Fitting a nanobody to the helices of a response regulator

How does a protein grip a surface where oily side chains lie among polar ones? Covering the oily parts pays, but any polar group buried along the way gives up its water and needs a new partner. That is the problem posed by this site on a response regulator transcription factor from a Chloroflexota bacterium. The binder is a nanobody, a single antibody domain with three binding loops, CDR1 to CDR3. All structures and binding effects here come from computation rather than measurement.

The target, possibly one domain of the full protein: MVSFLQNWIGRSRSLALDTLTDREKQILILVAQGLSNTEIAKYLVISEKTVRNHITHILAKLGLSTRAELIATAWRNGWLTNL

The starting nanobody: EVQLVESGGGLVQPGGSLRLSCAASGRTSSVKSMAWFRQAPGQEREFVAGILLKFDATLYADSVRGRFTNSRDNSKNTLYLQMNSLRAEDTAVYYCAASRSGRVRRLVKAGGLDYWGQGTLVTVSS

The two are predicted to dock like this:
């Protein structure tokens, strides 16, 4: 039980990030740094609609419901380590 | 320390193209982001384009969107800036810079960069 849970938790965090596309990872790291959708769209040279669509897909893939949850999860999981 | 050397500047007509290179050497493993800045006479250095080395997120100033492209070679020791559709207002000294931080808000401000090259002059004129 404990070994399975420890392995599942560790694998779940690693596998969840690996399900994201390169662009989704790029958007994730900007969101987690507190950039607005307007700022992300401006810097990445894409539309705000495209940013919103990517964030929706990221949330779904990670099993999250809100932007705040995404930011908290990224920091808690150490995805911003060495950033 | 990290040393940055720019090359590829020159004189070009409006509408033309140039490719700038920035060769990085030294303790490059400490670098988390790199950027191009430019400075026209009488102006402050302004952010042009950057890259967060984590996930290779490339970022652009609004003034160059759609015209300039950042990229790295496979060795990841050289940063390139492909400049297309050049305009007179792109005339400036272009600087390569690098930071030990991958934070966007540091990358887009000259004061947030730790290492600077000496610059390469780009002149866009008829």
């Amino acid at each position: 039980m404990v070994s399975f849970l420890q392995n599942w938790i560790g694998r779940s965090r690693s596998l969840a990030l690996d399900t994201l596309t390169d662009r989704e990872k790029q958007i994730l790291i900007l969101v987690a740094q507190g950039l607005s959708n307007t700022e992300i769209a401006k810097y990445l040279v894409i539309s705000e609609k495209t940013v919103r669509n990517h964030i929706t897909h990221i949330l779904a893939k990670l099993g999250l419901s809100t932007r705040a949850e995404l930011i908290a999860t990224a920091w808690r999981n150490g995805w911003l380590t060495n950033l | 320390e990290v040393q940055l050397v720019e090359s590829g500047g020159g004189l070009v007509q409006p509408g033309g193209s140039l490719r700038l290179s920035c060769a990085a050497s030294g303790r490059t493993s400490s670098v988390k982001s790199m950027a191009w800045f430019r400075q026209a006479p009488g102006q402050e250095r302004e952010f042009v384009a950057g890259i967060l080395l984590k996930f290779d997120a490339t970022l652009y100033a609004d003034s160059v969107r759609g015209r300039f492209t950042n990229s790295r070679d496979n060795s990841k020791n050289t940063l390139y800036l492909q400049m297309n559709s050049l305009r007179a207002e792109d005339t400036a000294v272009y600087y390569c810079a690098a930071s030990r931080s991958g934070r966007v808000r540091r990358l887009v401000k000259a004061g947030g960069l730790d290492y600077w090259g000496q610059g390469t002059l780009v002149t866009v004129s008829s």

Residues are numbered sequentially along each chain, not by an antibody scheme. At the start, the binder's CDR2 lies against target Q26, I29 and L30, its CDR3 meets target Q33, L35 and E39, and its framework rests on target Y43 and V45. Every mutation is in the binder, and each design is compared with its parent, the best design so far.

Is the K54Y+L59V design going to bind the target worse? Prediction: yes, far worse. In CDR2, Y54 keeps the lysine's contacts with target I29 and L83 and adds N82. The shorter V59 still touches target Y43 but no longer reaches L30, and framework F47 loses Y43. Thinner packing there may outweigh what the new ring adds.

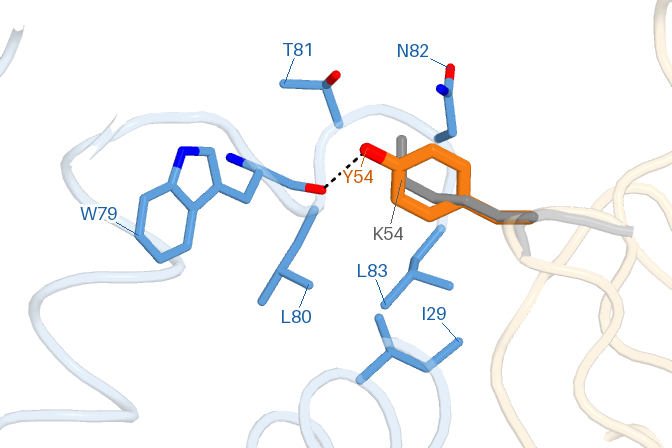
K54Y beside target I29, N82 and L83, with the old side chain gray, the new one orange and target residues blue. Only one of the repeated predictions is pictured each time, with dashes for its possible hydrogen bonds; the text follows the consensus of the predictions, so the two can differ.

Is the effect of F55H+R103Y on affinity positive, negative, or null? Prediction: negative. The nanobody takes up a different pose. In CDR2, F55 packs against target K25 and I29, whereas H55 sits at R67 and I71. In CDR3, R103 only grazes target Q33 and W75, whereas Y103 meets L35 and hydrogen-bonds to E39. The more polar histidine may anchor CDR2 less well.

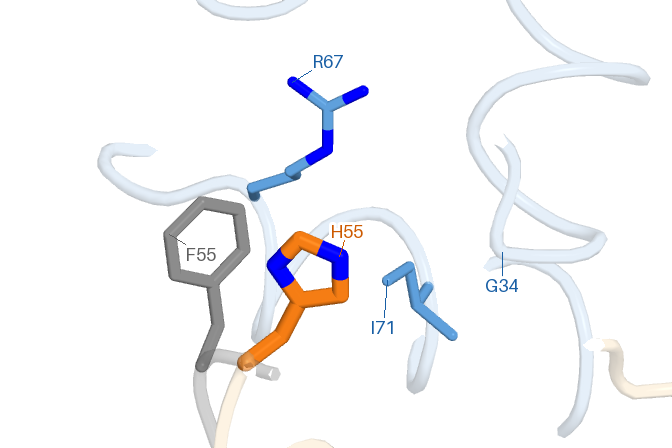
F55H with target G34, R67 and I71, the old binder laid onto the new pose.

Is L52M+V108P a stronger binder than the parent, or a weaker one? Prediction: a much weaker one, with no reliable pose to inspect. In the parent, L52 of CDR2 just brushes target I29, L30 and Q33, and V108 of CDR3 lies against target Y43. Proline restricts the backbone and might distort CDR3, though the methionine could also contribute.

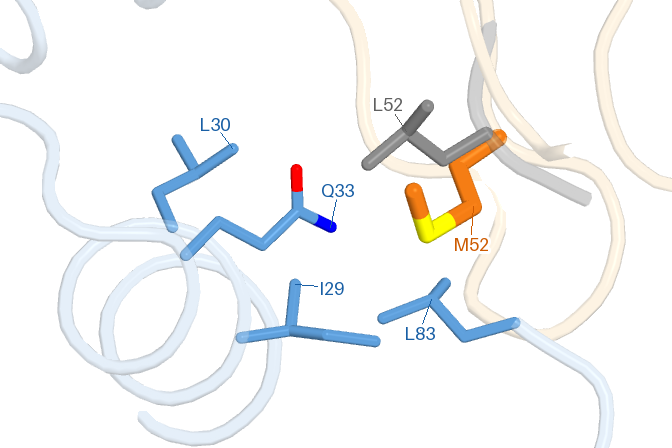
L52M near target I29, L30, Q33 and L83, laid onto the parent's pose.

Does F55Y+G102W leave the target bound more firmly? Prediction: no, far less firmly, and the model cannot place the binder with confidence. The parent's G102, in CDR3, hydrogen-bonds through its backbone to target Q33. Tryptophan there may crowd the loop or forbid a bend that glycine allows, a more drastic change than adding a hydroxyl to F55.

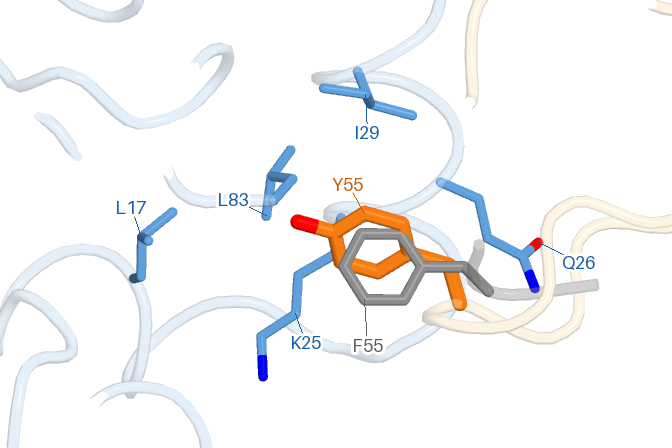
F55Y with target L17, K25, Q26, I29 and L83.

Does L52I+R103P reduce binding? Prediction: yes, sharply, leaving no trustworthy pose. Both original side chains barely reach the target, so lost contacts explain little. Proline might disturb the neighboring G102 and V104, whose backbones bond to target Q33, and isoleucine's branch near the backbone may fit CDR2 poorly.

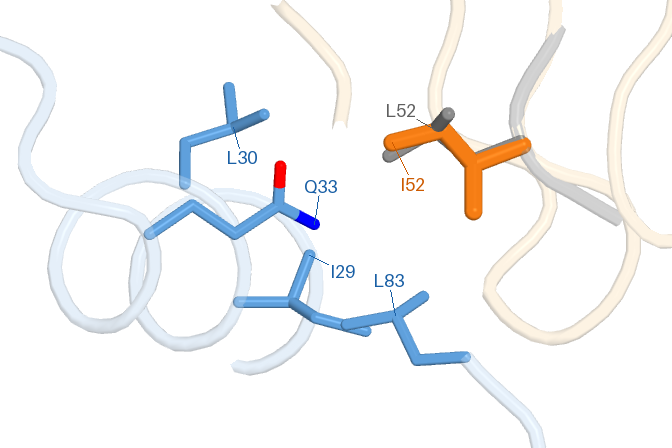
L52I near target I29, L30, Q33 and L83, laid onto the parent's pose.

Is binding lower or higher after L52F+G102S? Prediction: much lower, again without a dependable pose. Phenylalanine adds bulk near target I29 and L30, and serine removes glycine's flexibility beside target Q33. Either could be responsible. The starting design remains the parent.

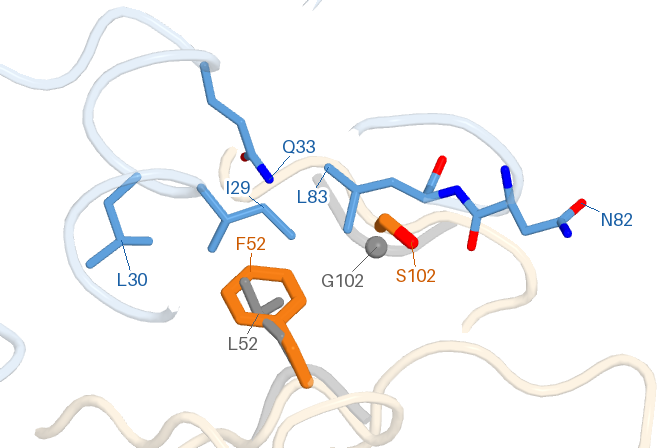
G102S and L52F near target I29, L30, Q33, N82 and L83, laid onto the parent's pose.

Is A57I+R103Y going to bind worse? Prediction: no, better. In CDR2, A57 touches only target Q26, while I57 also covers I29 and L30. Y103 turns the arginine's glancing contact into packing against target Q33, W75 and L83. Both changes plausibly bury more oily surface. R103Y also appeared alongside F55H, in another pose, so its effect seems to depend on its company. This design becomes the parent.

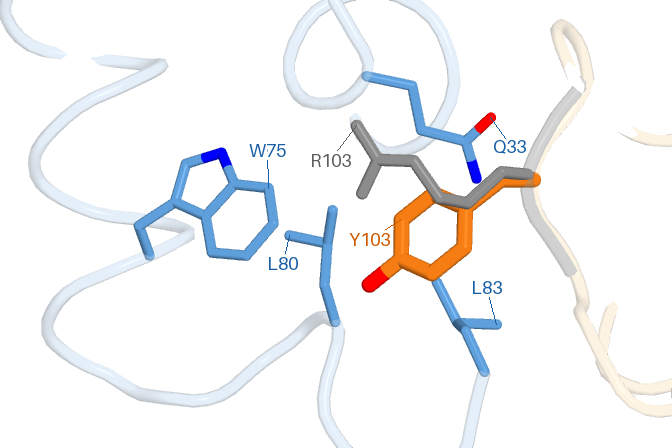
R103Y with target Q33, W75, L80 and L83.

Is the effect of F55Y+D56S positive, negative, or null? Prediction: positive. Y55 keeps the packing on target I29 and the backbone bond to Q26, trades K25 for L83, and hydrogen-bonds to the backbone of W79. Its hydroxyl thus appears to find the partner a polar group needs. Next door, S56 sheds a negative charge and keeps the backbone bond to target Q26. Both mutations carry forward, and the result casts suspicion on G102W in the earlier pairing.

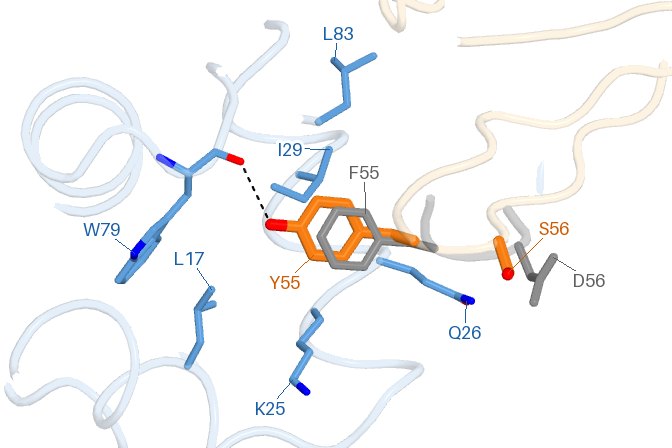
F55Y and D56S with target L17, K25, Q26, I29, W79 and L83.

Which describes Y55S+Y103L, a stronger binder or a weaker one? Prediction: a far weaker one. S55 hardly reaches target Q26, I29 or L83 and makes no bond to W79. L103 keeps target Q33 but loses W75. Binder S56 also lets go of target Q26, and K32 in CDR1 of target L83. The smaller side chains probably leave unfilled the spaces the rings occupied.

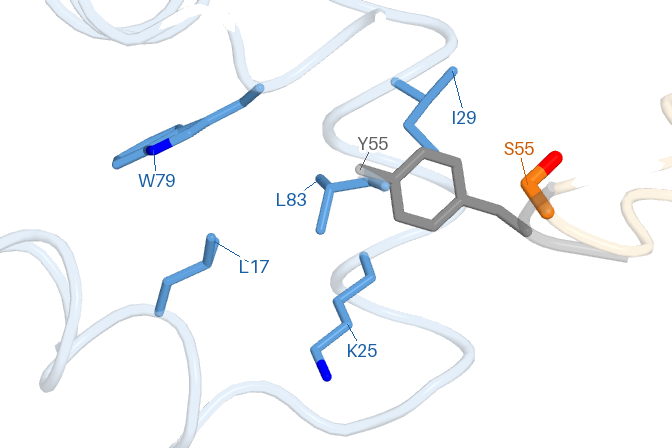
Y55S with target L17, K25, I29, W79 and L83.

Does Y103F+V108I hold the target more firmly than the parent does? Prediction: no, about as firmly. F103 keeps target Q33 and W75 and also packs against L80 and L83, while I108 meets target Y43 just as valine does. The hydroxyl at 103 looks dispensable, although opposing effects could be cancelling. The parent stays.

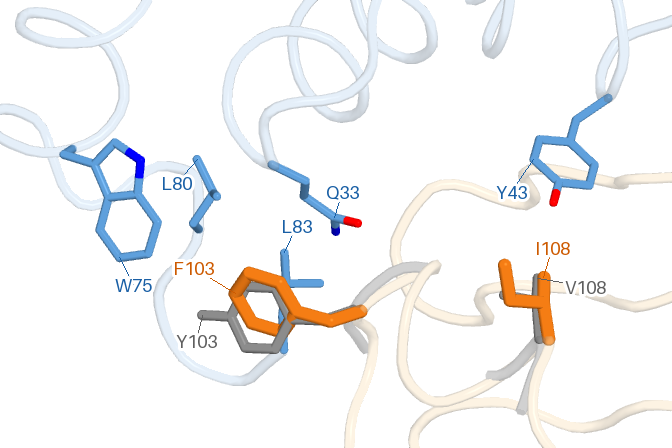
Y103F and V108I with target Q33, Y43, W75, L80 and L83.

Does Y55V+R105L reduce binding? Prediction: yes, greatly. V55 still touches target I29 and L83, but the bonds to Q26 and W79 disappear, as does the one from binder S56. In CDR3, R105 forms a salt bridge with target E39, bonds to the backbone of G34 and packs on L35; leucine keeps only the packing. Binder V104 shifts from target Y43 to L30. Oily contact alone seems a poor substitute for these polar links.

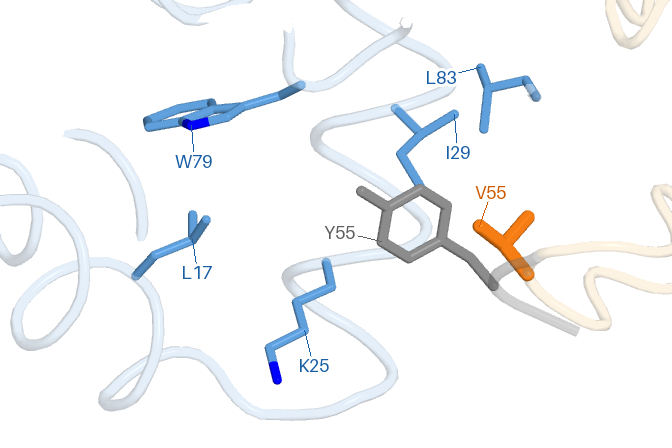
Y55V with target L17, K25, I29, W79 and L83.

Is binding lower or higher after K54H+V108L? Prediction: lower. H54 gives up the lysine's packing on target L83 to touch and hydrogen-bond with N82. L108 stays on target Y43, but binder V104 loses Y43 and binder K32 loses L83. An exposed hydrogen bond competes with water, so the new one may be worth little.

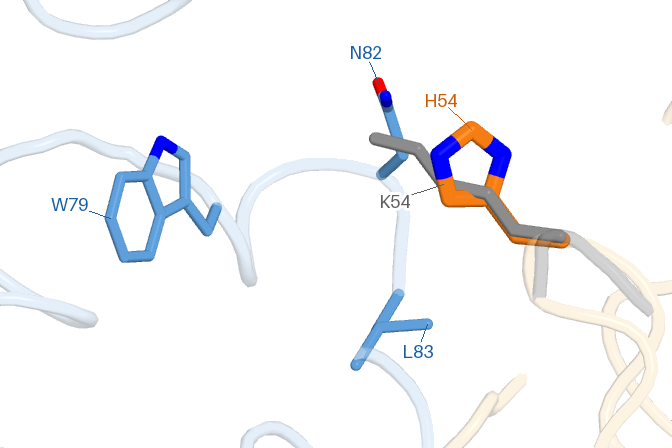
K54H with target W79, N82 and L83.

Is L52E+Y103F going to bind worse? Prediction: no, better. Where L52 skims target L30 and Q33, E52 packs against L83. F103 again spans target Q33, W75, L80 and L83. Binder V104 trades target Y43 for L30, and binder K32 leaves L83. Since Y103F made no net difference alongside V108I, the glutamate may matter, but it is never tested alone and the contacts do not show why a charge would help. This is the new parent.

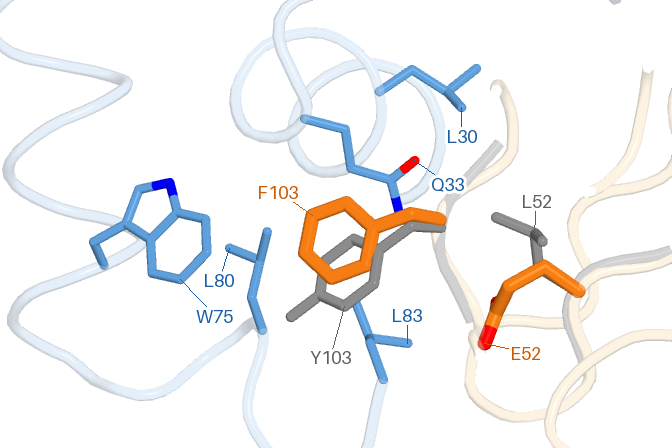
Y103F and L52E with target L30, Q33, W75, L80 and L83.

Is the effect of G102F+V108L positive, negative, or null? Prediction: strongly negative. F102 keeps the backbone bond to target Q33 and adds packing on L80 and T81, and L108 remains on Y43. Elsewhere, binder F47 loses target Y43, E52 loses L83, and K54 loses a bond to the backbone of T81. The added bulk may nudge the rest of the binder out of position.

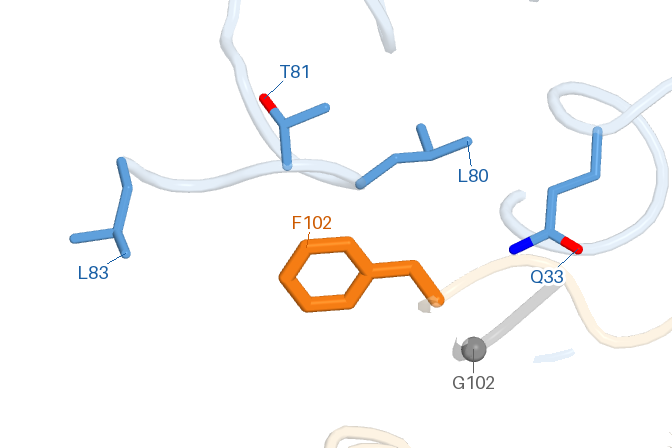
G102F with target Q33, L80, T81 and L83.

Is I57S+R105S a stronger binder or a weaker one? Prediction: much weaker, with no credible pose. Serine is too short to replace either I57's cover over target I29 and L30 or R105's salt bridge to target E39. Both loops probably lose a hold, and the two costs cannot be separated.

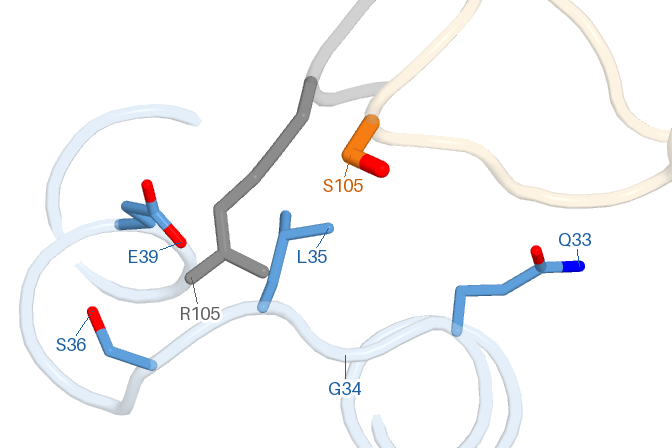
R105S with target Q33, G34, L35, S36 and E39.

Does Y55W+T58V leave the target bound more firmly? Prediction: no, about equally. W55 keeps target I29 and the backbone bond to Q26, and packs against L17, K25 and W79, but gives up L83 and the hydrogen bond to W79. Broader packing may offset those losses. In CDR2, V58 barely meets target Y43 and L44, like the threonine before it, while binder K32 gains a bond to the backbone of target N82. The parent stays.

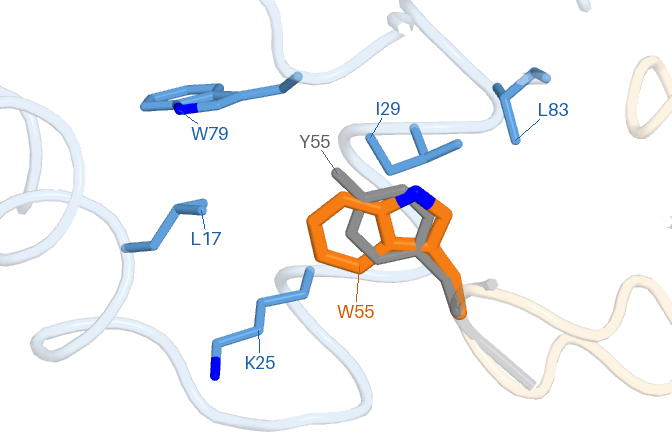
Y55W with target L17, K25, I29, W79 and L83.

The best design overall carries L52E+F55Y+D56S+A57I+R103F. It has a confidently modelled interface and is predicted to bind far better than the start.

Its sequence: EVQLVESGGGLVQPGGSLRLSCAASGRTSSVKSMAWFRQAPGQEREFVAGIELKYSITLYADSVRGRFTNSRDNSKNTLYLQMNSLRAEDTAVYYCAASRSGFVRRLVKAGGLDYWGQGTLVTVSS

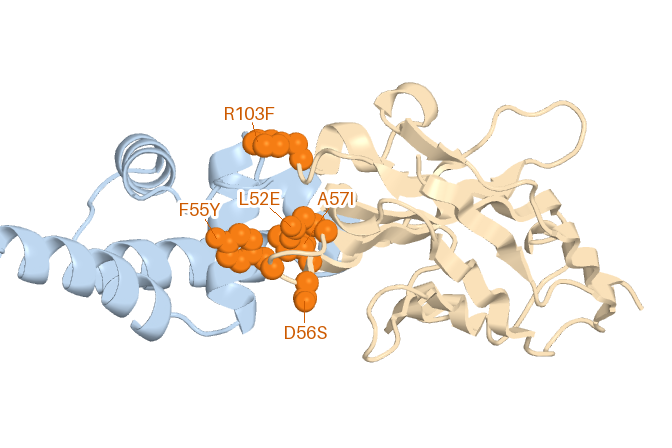
The whole final complex, with the target pale blue, the binder pale orange and side chains that differ from the start as orange spheres.

So what does this target want? With the caveat that mutations always came in pairs, the predictions favor hydrophobic packing held in place by well-positioned polar bonds. In the binder, that means tyrosine or tryptophan at 55 against target I29, isoleucine at 57 over I29 and L30, and phenylalanine or tyrosine at 103 against Q33 and W75. They favor keeping R105 opposite target E39, along with the backbone bonds from binder 55 and 56 to target Q26 and from 102 and 104 to Q33. The best design also has E52 and K54 at target L83, and F47, L59, Y60 and V108 around target Y43, with isoleucine apparently tolerated at 108. The predictions weigh against shrinking 55, 57, 103 or 105, putting proline at 103 or 108, and replacing G102. More tentatively, they disfavor rings at 54, leucine at 108 and swapping L52 for another hydrophobic residue.